Student: The target is a histidine phosphatase family protein from Lactobacillaceae. The site comprises helical surfaces and neighbouring loops.
Target sequence: MIHFYLVRHGQTRLNRSRRLQGTTNSPLTKKGIRMAKRLGKELENIRFEAVYTSDLQRTQETARYILAENKQGYPPIYSDPDLRELSFGKFEEANNFTMVPTALRTLGLRKILRAFANEEHVSELTELFRTMDGEEEIETSVHLEQRFTRALKTIACEYEGKDCNILIVTHGLILSNFLESLNGDVPLFLVDNSRASRVDYADGKFEIIYINQLKQEENRA
Starting minibinder: GEELIFSIEIPIDEDETLRFEIYRLSDDELKVRVRRSSGGTATFSFDLEKQSIEVDLDFNSSDYLYHLPNLADADLSDEVQYAIAQVFFYFLTE

Co-folded model of the target and the binder:
Amino acid sequence: MIHFYLVRHGQTRLNRSRRLQGTTNSPLTKKGIRMAKRLGKELENIRFEAVYTSDLQRTQETARYILAENKQGYPPIYSDPDLRELSFGKFEEANNFTMVPTALRTLGLRKILRAFANEEHVSELTELFRTMDGEEEIETSVHLEQRFTRALKTIACEYEGKDCNILIVTHGLILSNFLESLNGDVPLFLVDNSRASRVDYADGKFEIIYINQLKQEENRA
Amino acid sequence: GEELIFSIEIPIDEDETLRFEIYRLSDDELKVRVRRSSGGTATFSFDLEKQSIEVDLDFNSSDYLYHLPNLADADLSDEVQYAIAQVFFYFLTE
């Protein structure tokens, strides 16, 4: 059985300045580093067989800060572009003063609010950005889910027959979208920076153990 | 001073309500105040000319916004729609 520990990277400069951040990278903030270290201490007694990040620097930085606190060792760290965030296309680095007028003009508030009321609100959010973009440059929620699932299954194949823990450091929308595809109870505004979700994998099936935890249930025992 | 342009009170639990208020401070300044009946206030101040957002959060206000989609069918002014959208997109850019 593979125990996936799925983490959204720490807070970045673009997060703090309230600018949309997909494939555009920015460095972790001081708070982002502090919270990554805090999560590392919560996970300090977990032996990870390997760590996988996206190919975006903010996930690699977060992984290093988490592992620096680990008492069980420093496993190899690999990058996988299939773990990268949704590209927001022309809205990369956009702030609210750009996005809100565009969203109201192209969607209207009714469509925005109904998307957030939907049972599949993360998938609906992806569709809102696609509609605002108008040119279909933004990935579908299905494709986003499929590449993340493919990445995890590929990793699971490398550890077939083992009972081990794998740390995955990825991004807010892609992780939330994956968890929603498993019928997870995902926060309205996505999983938080530097929090862990655990998903177990065996025999082609994923099982959500917990979502978006500040404190790990295993570490409390 | 500030002019109250929209107010709604939303039940969010058996014993708890959420009060959502929107104020006009000037032609270019809006304020959104969200208050939980058990205590705590979140304030969002938007300056359209300076393109700035200032936020003062006494509690985790994202959980309260779960109940605002109930306004989807309301007849809202353009200023109120703008203010509500600003609050939602504020949390999306986190």

Tutor: All structures and binding changes here are computed, not measured. Mutated positions are the binder's, and the residues they touch are the target's. Each mutant is compared with the reference, the best design so far.

Student: Take Q to I at positions 51 and 86, and Y to Q at 90. Q51 touches F97, while Q86 hydrogen-bonds to N96 and Y90 to R18. Is complex formation favoured or disfavoured?

Tutor: Strongly disfavoured, in the prediction. Both isoleucines touch F97, but I86 cannot keep the N96 bonds, and Q90 bonds to R18 without packing against it. Either loss could matter.

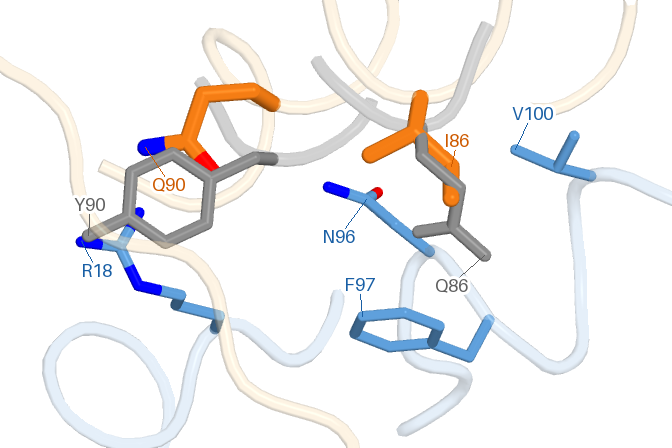
Q to I at 86 and Y to Q at 90 near R18, N96, F97 and V100; old side chains are gray, new orange, target blue. Only one of the repeated predictions is pictured each time, with dashes for its possible hydrogen bonds; the text follows the consensus of the predictions, so the two can differ.

Student: Next come I to L at 53, L to I at 65, A to L at 72 and Q to Y at 81, which touch N96 and F97, F189, R110 and L113, and L109, respectively. Better or worse?

Tutor: Predicted binding is far worse. L72 adds R114, but L53 loses N96, I65 trades F189 for L188, and the binder's P69 leaves L113 and A117. The first helix probably sits differently.

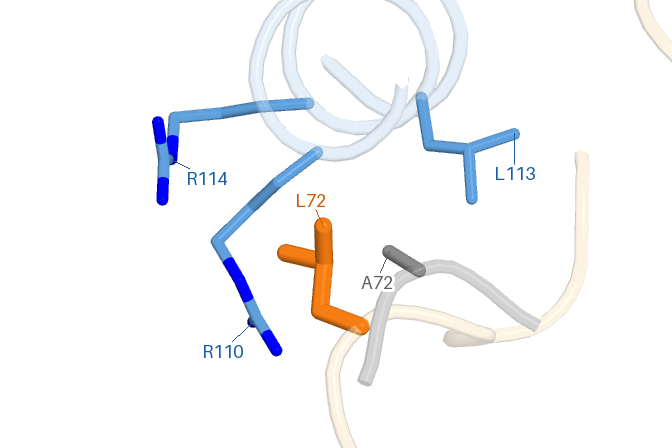
A to L at 72, with R110, L113 and R114.

Student: S52 grazes F97 and S62 rests on F189. Do S to Q at 52 and S to D at 62 tighten or loosen binding?

Tutor: Neither, as modelled. Both new residues merely brush those rings, suggesting the serines contribute little.

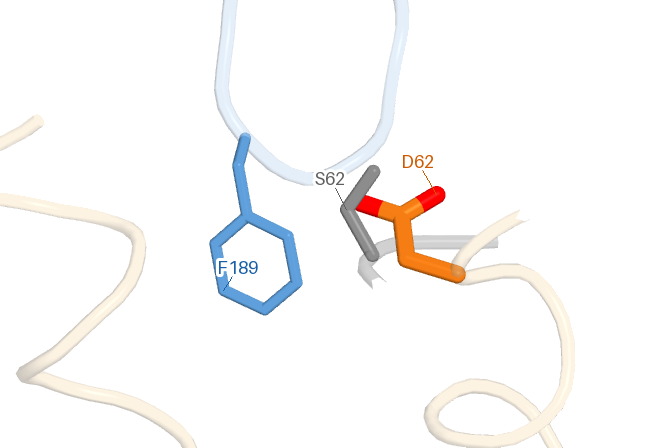
S to D at 62, beside F189.

Student: What about Q to M at 51, against F97, and L to F at 65, against F189?

Tutor: Formation is predicted to be strongly disfavoured. M51 keeps F97 and F65 adds L188, yet the binder's A72 loses L113. Both replacements of L65 accompany large setbacks, so its shape may matter, though neither came alone.

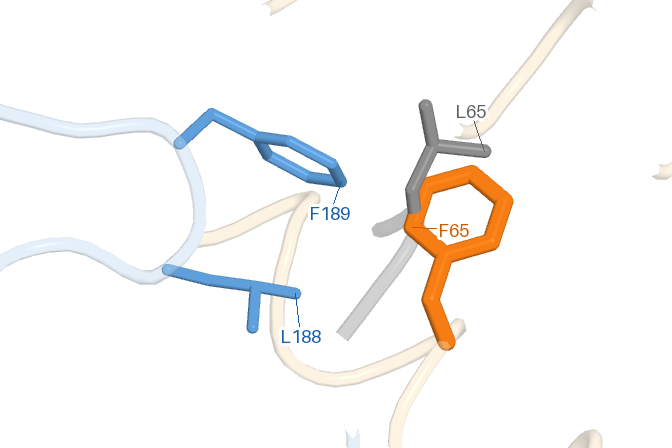
L to F at 65, with L188 and F189.

Student: Consider A to S at 72, which touches R110 and L113, and Q to H at 81, which touches L109. Better or worse?

Tutor: Far worse, by prediction. No reliable bound arrangement emerges, so contacts cannot explain why.

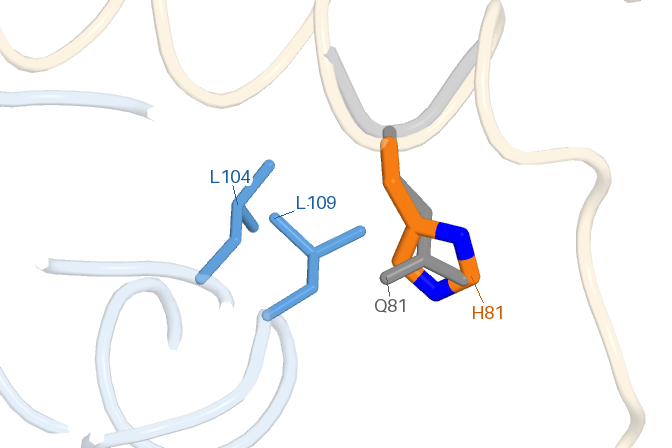
Q to H at 81, near L104 and L109.

Student: N60 has no regular partner, and T93 lies against R18. Do N to S at 60 and T to N at 93 change the grip?

Tutor: Seemingly not, in the model. N93 reaches L20 and hydrogen-bonds to N96 and the R18 backbone. Those bonds may only repay the cost of shedding water.

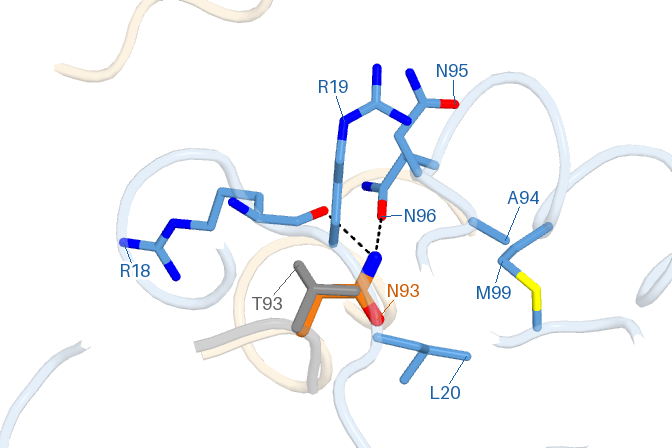
T to N at 93, with R18, L20 and N96.

Student: Now A to I at 72, Q to R at 81, F to W at 89 and E to D at 94. A72 touches R110 and L113, Q81 touches L109, and F89 meets M99, V100, A103 and I112. E94's backbone bonds to R8. Favoured or disfavoured?

Tutor: Neither; predicted formation is about unchanged. W89 extends to F129 and M132, and D94 forms a salt bridge with R18. However, the binder's Q86 loses its N96 bonds and D73 its R114 bridge, so gains and losses may cancel.

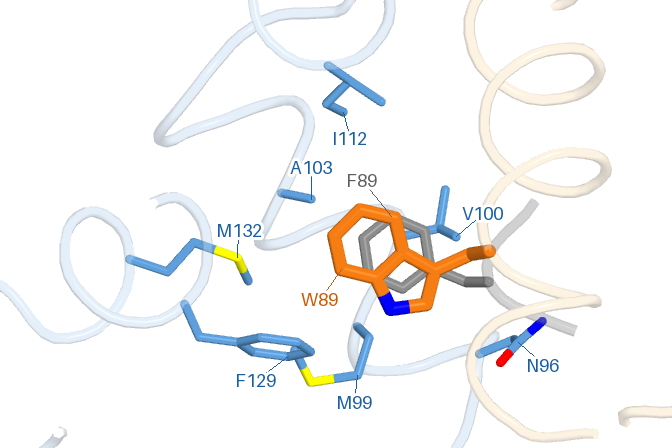
F to W at 89, among M99, V100, I112, F129 and M132.

Student: Take S to R at 62, L to F at 92 and T to L at 93. S62 touches F189, L92 meets F116, L125 and F189, and T93 touches R18. Better or worse?

Tutor: Better, by prediction, and this becomes the reference. R62 keeps F189 and pairs with D192, F92 meets L125, F129 and L190, and L93 spreads across R18, L20, N95 and N96. Charge pairing or added nonpolar burial could be responsible.

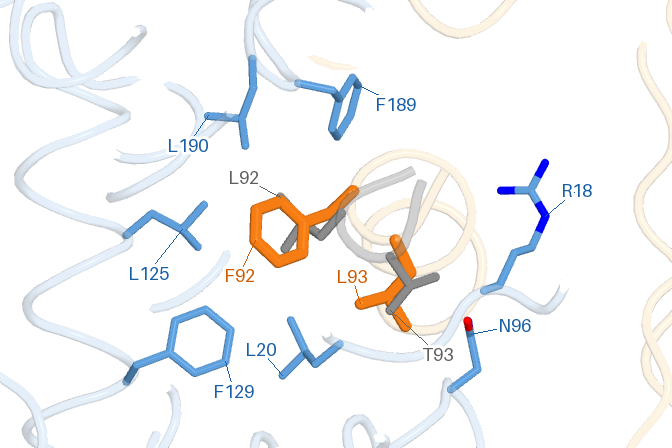
L to F at 92 and T to L at 93, with R18, L20, F129 and L190.

Student: Y66 contacts L188, and P69 contacts A117. Do Y to I at 66 and P to A at 69 tighten or loosen binding?

Tutor: The model suggests tightening, so both carry forward. I66 spans A117 and L188, while A69 only skims L113 and A117. Isoleucine may fit that nonpolar patch well, and removing proline may steady the helix.

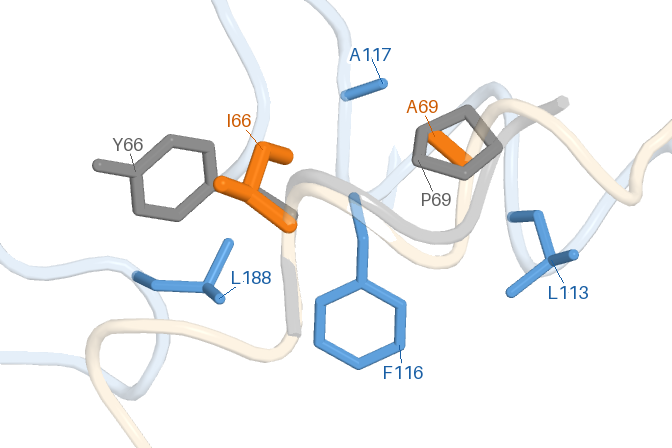
Y to I at 66 and P to A at 69, with L113, A117 and L188.

Student: Then A to G at 69, with those light contacts, and Q to N at 86, which bonds to N96 and touches V100. Favoured or disfavoured?

Tutor: Disfavoured, as computed. N86 keeps those partners, but the binder's A72 loses L113, A85 loses V100, and F92 loses F116. Flexible glycine or the shorter amide may disturb the packing.

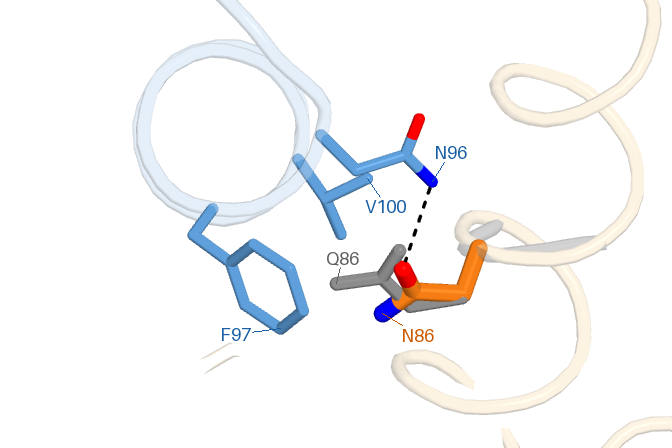
Q to N at 86, with N96, F97 and V100.

Student: Next are Q to E at 51, L to F at 68, F to N at 88 and E to Q at 94. Q51 touches F97, L68 grazes L113, F88 covers L113, F116 and F189, and E94 meets R8 and R18. Better or worse?

Tutor: Predicted binding is worse. N88 retains only F116, and Q94 hardly reaches the arginines. A small polar residue probably covers the hydrophobic patch poorly.

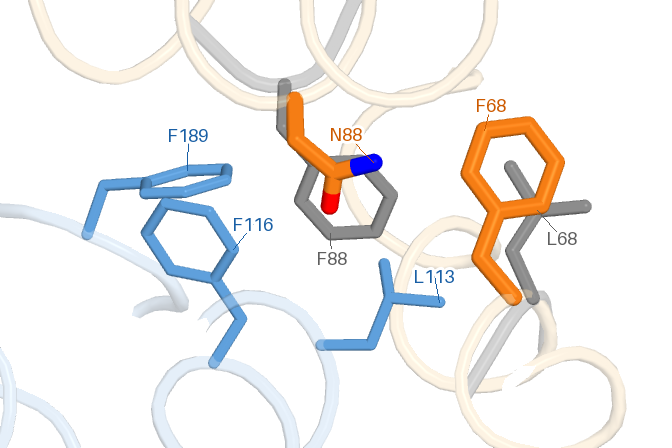
F to N at 88 and L to F at 68, with L113, F116 and F189.

Student: What of L to A at 68, F to Y at 91 and F to H at 92? L68 grazes L113, F91 touches F189, and F92 meets F116, L125, F129 and L190.

Tutor: Binding loosens, in the model. Y91 keeps F189, but H92 loses F129 and L190. Histidine is plausibly too polar for this pocket.

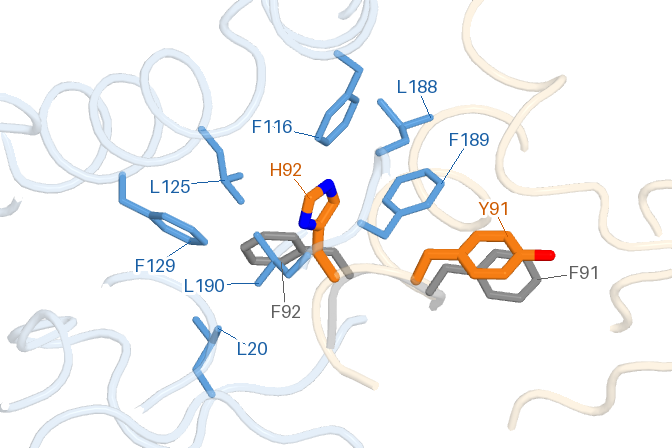
F to H at 92 and F to Y at 91, with F116, L125, F129, F189 and L190.

Student: Consider R to A at 36, S to T at 52, S to K at 61 and F to L at 92. R36 and S61 lack steady partners, S52 grazes F97, and F92 occupies that pocket. Favoured or disfavoured?

Tutor: Favoured, by prediction, making this the reference. L92 meets F116, F129 and L190, and the binder's D63 gains a hydrogen bond to the L188 backbone. Leucine may seat more comfortably, though the other mutations could act indirectly.

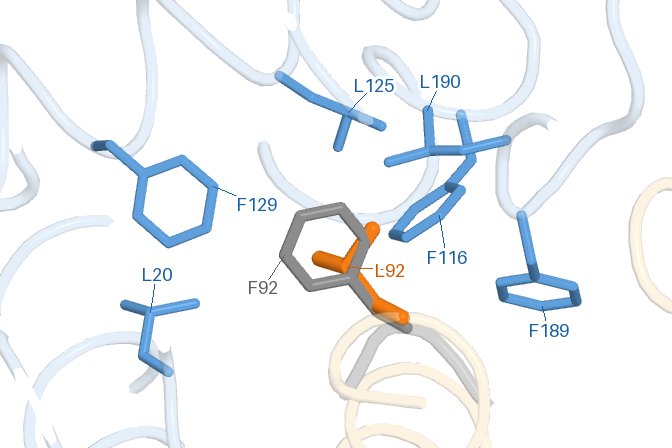
F to L at 92, with F116, F129 and L190.

Student: Now F to I at 59, L to F at 92 and E to Q at 94. F59 lacks a steady partner, L92 has those three, and E94 meets R8 and R18. Better or worse?

Tutor: Worse, as modelled. F92 exchanges F116 for L125, Q94 leaves R18, and the binder's D63 bond disappears. That fits a preference for leucine at 92 without proving it.

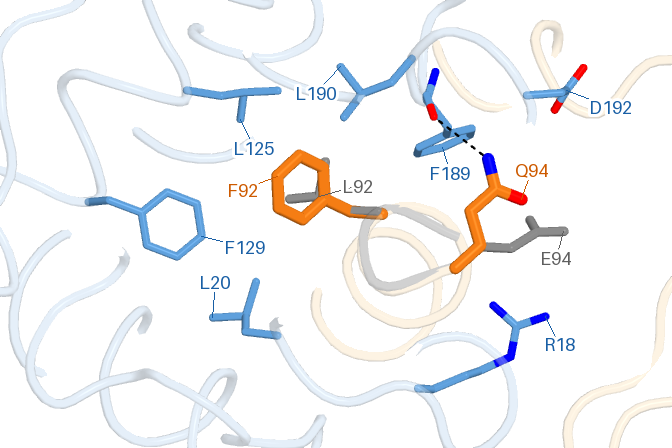
L to F at 92 and E to Q at 94, with R18, L125, F129 and L190.

Student: Do Q to E at 51, Y to F at 90 and E to Q at 94 tighten or loosen binding? Q51 touches F97, Y90 bonds to and packs against R18, and E94 meets R8 and R18.

Tutor: Neither, by the look of the prediction. E51 keeps F97, F90 still lies against R18, and Q94 retains the backbone bond to R8. The hydroxyl at 90 and charge at 94 therefore seem dispensable.

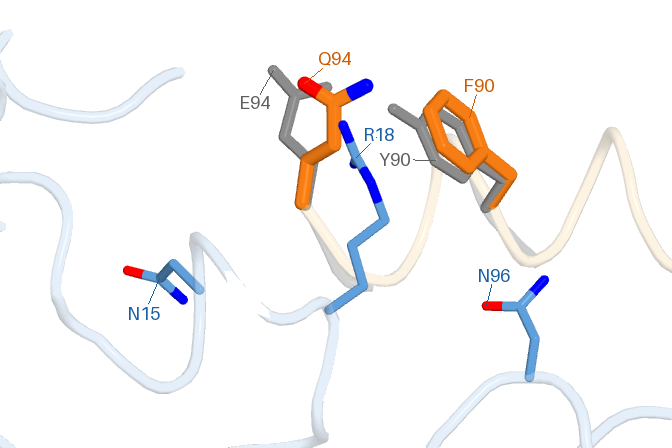
Y to F at 90 and E to Q at 94, with N15, R18 and N96.

Student: Take R to Y at 62, Y to I at 82, A to V at 85 and Y to Q at 90. R62 touches F189, Y82 and A85 both meet V100 and L104, and Y90 holds R18. Favoured or disfavoured?

Tutor: Strongly disfavoured, as computed. I82 scarcely reaches its partners, V85 gains I112 as the binder's F89 loses it, and Q90 lacks the R18 bond. Crowding at 85 or the missing rings could be responsible.

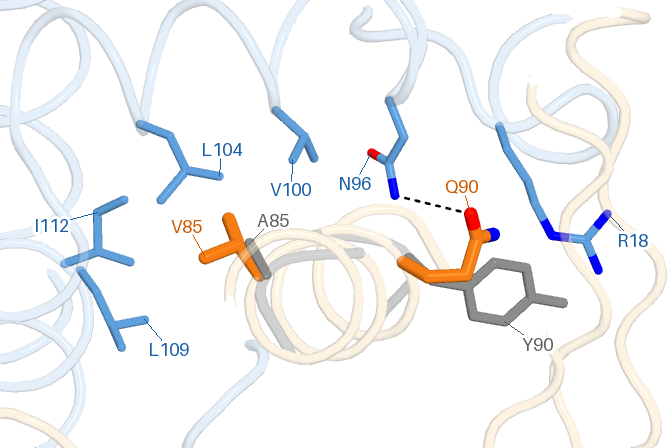
A to V at 85 and Y to Q at 90, with R18, V100, L104 and I112.

Student: Which design is best overall?

Tutor: The mutant that restored L92, predicted to bind far better than the start. It also carries A36, T52, K61, R62, I66, A69 and L93.
Final sequence: GEELIFSIEIPIDEDETLRFEIYRLSDDELKVRVRASSGGTATFSFDLEKQTIEVDLDFNKRDYLIHLANLADADLSDEVQYAIAQVFFYFLLE

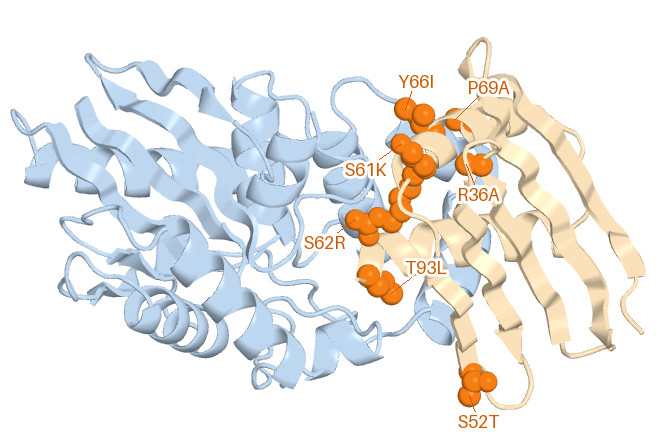
The final complex, target pale blue and binder pale orange, with changed side chains as orange spheres.

Student: What does this target want from a binder?

Tutor: The predictions favour a hydrophobic second helix: Y82 and a small A85 on V100 and L104, F88 across L113, F116 and F189, F89 against M99 and I112, and leucines at 92 and 93 reaching F129 and L20. On the first helix, they favour L65 on F189, I66 on L188 and alanine at 69.

Around the edges, the best design has Q86 bonding to N96, D73 pairing with R110 and R114, and a ring at 90 against R18. The predictions argue against polar residues at 88 or 92, glycine at 69, glutamine at 90, and replacing L65. Extra contacts alone guarantee nothing, and because mutations came in groups, each preference remains an inference.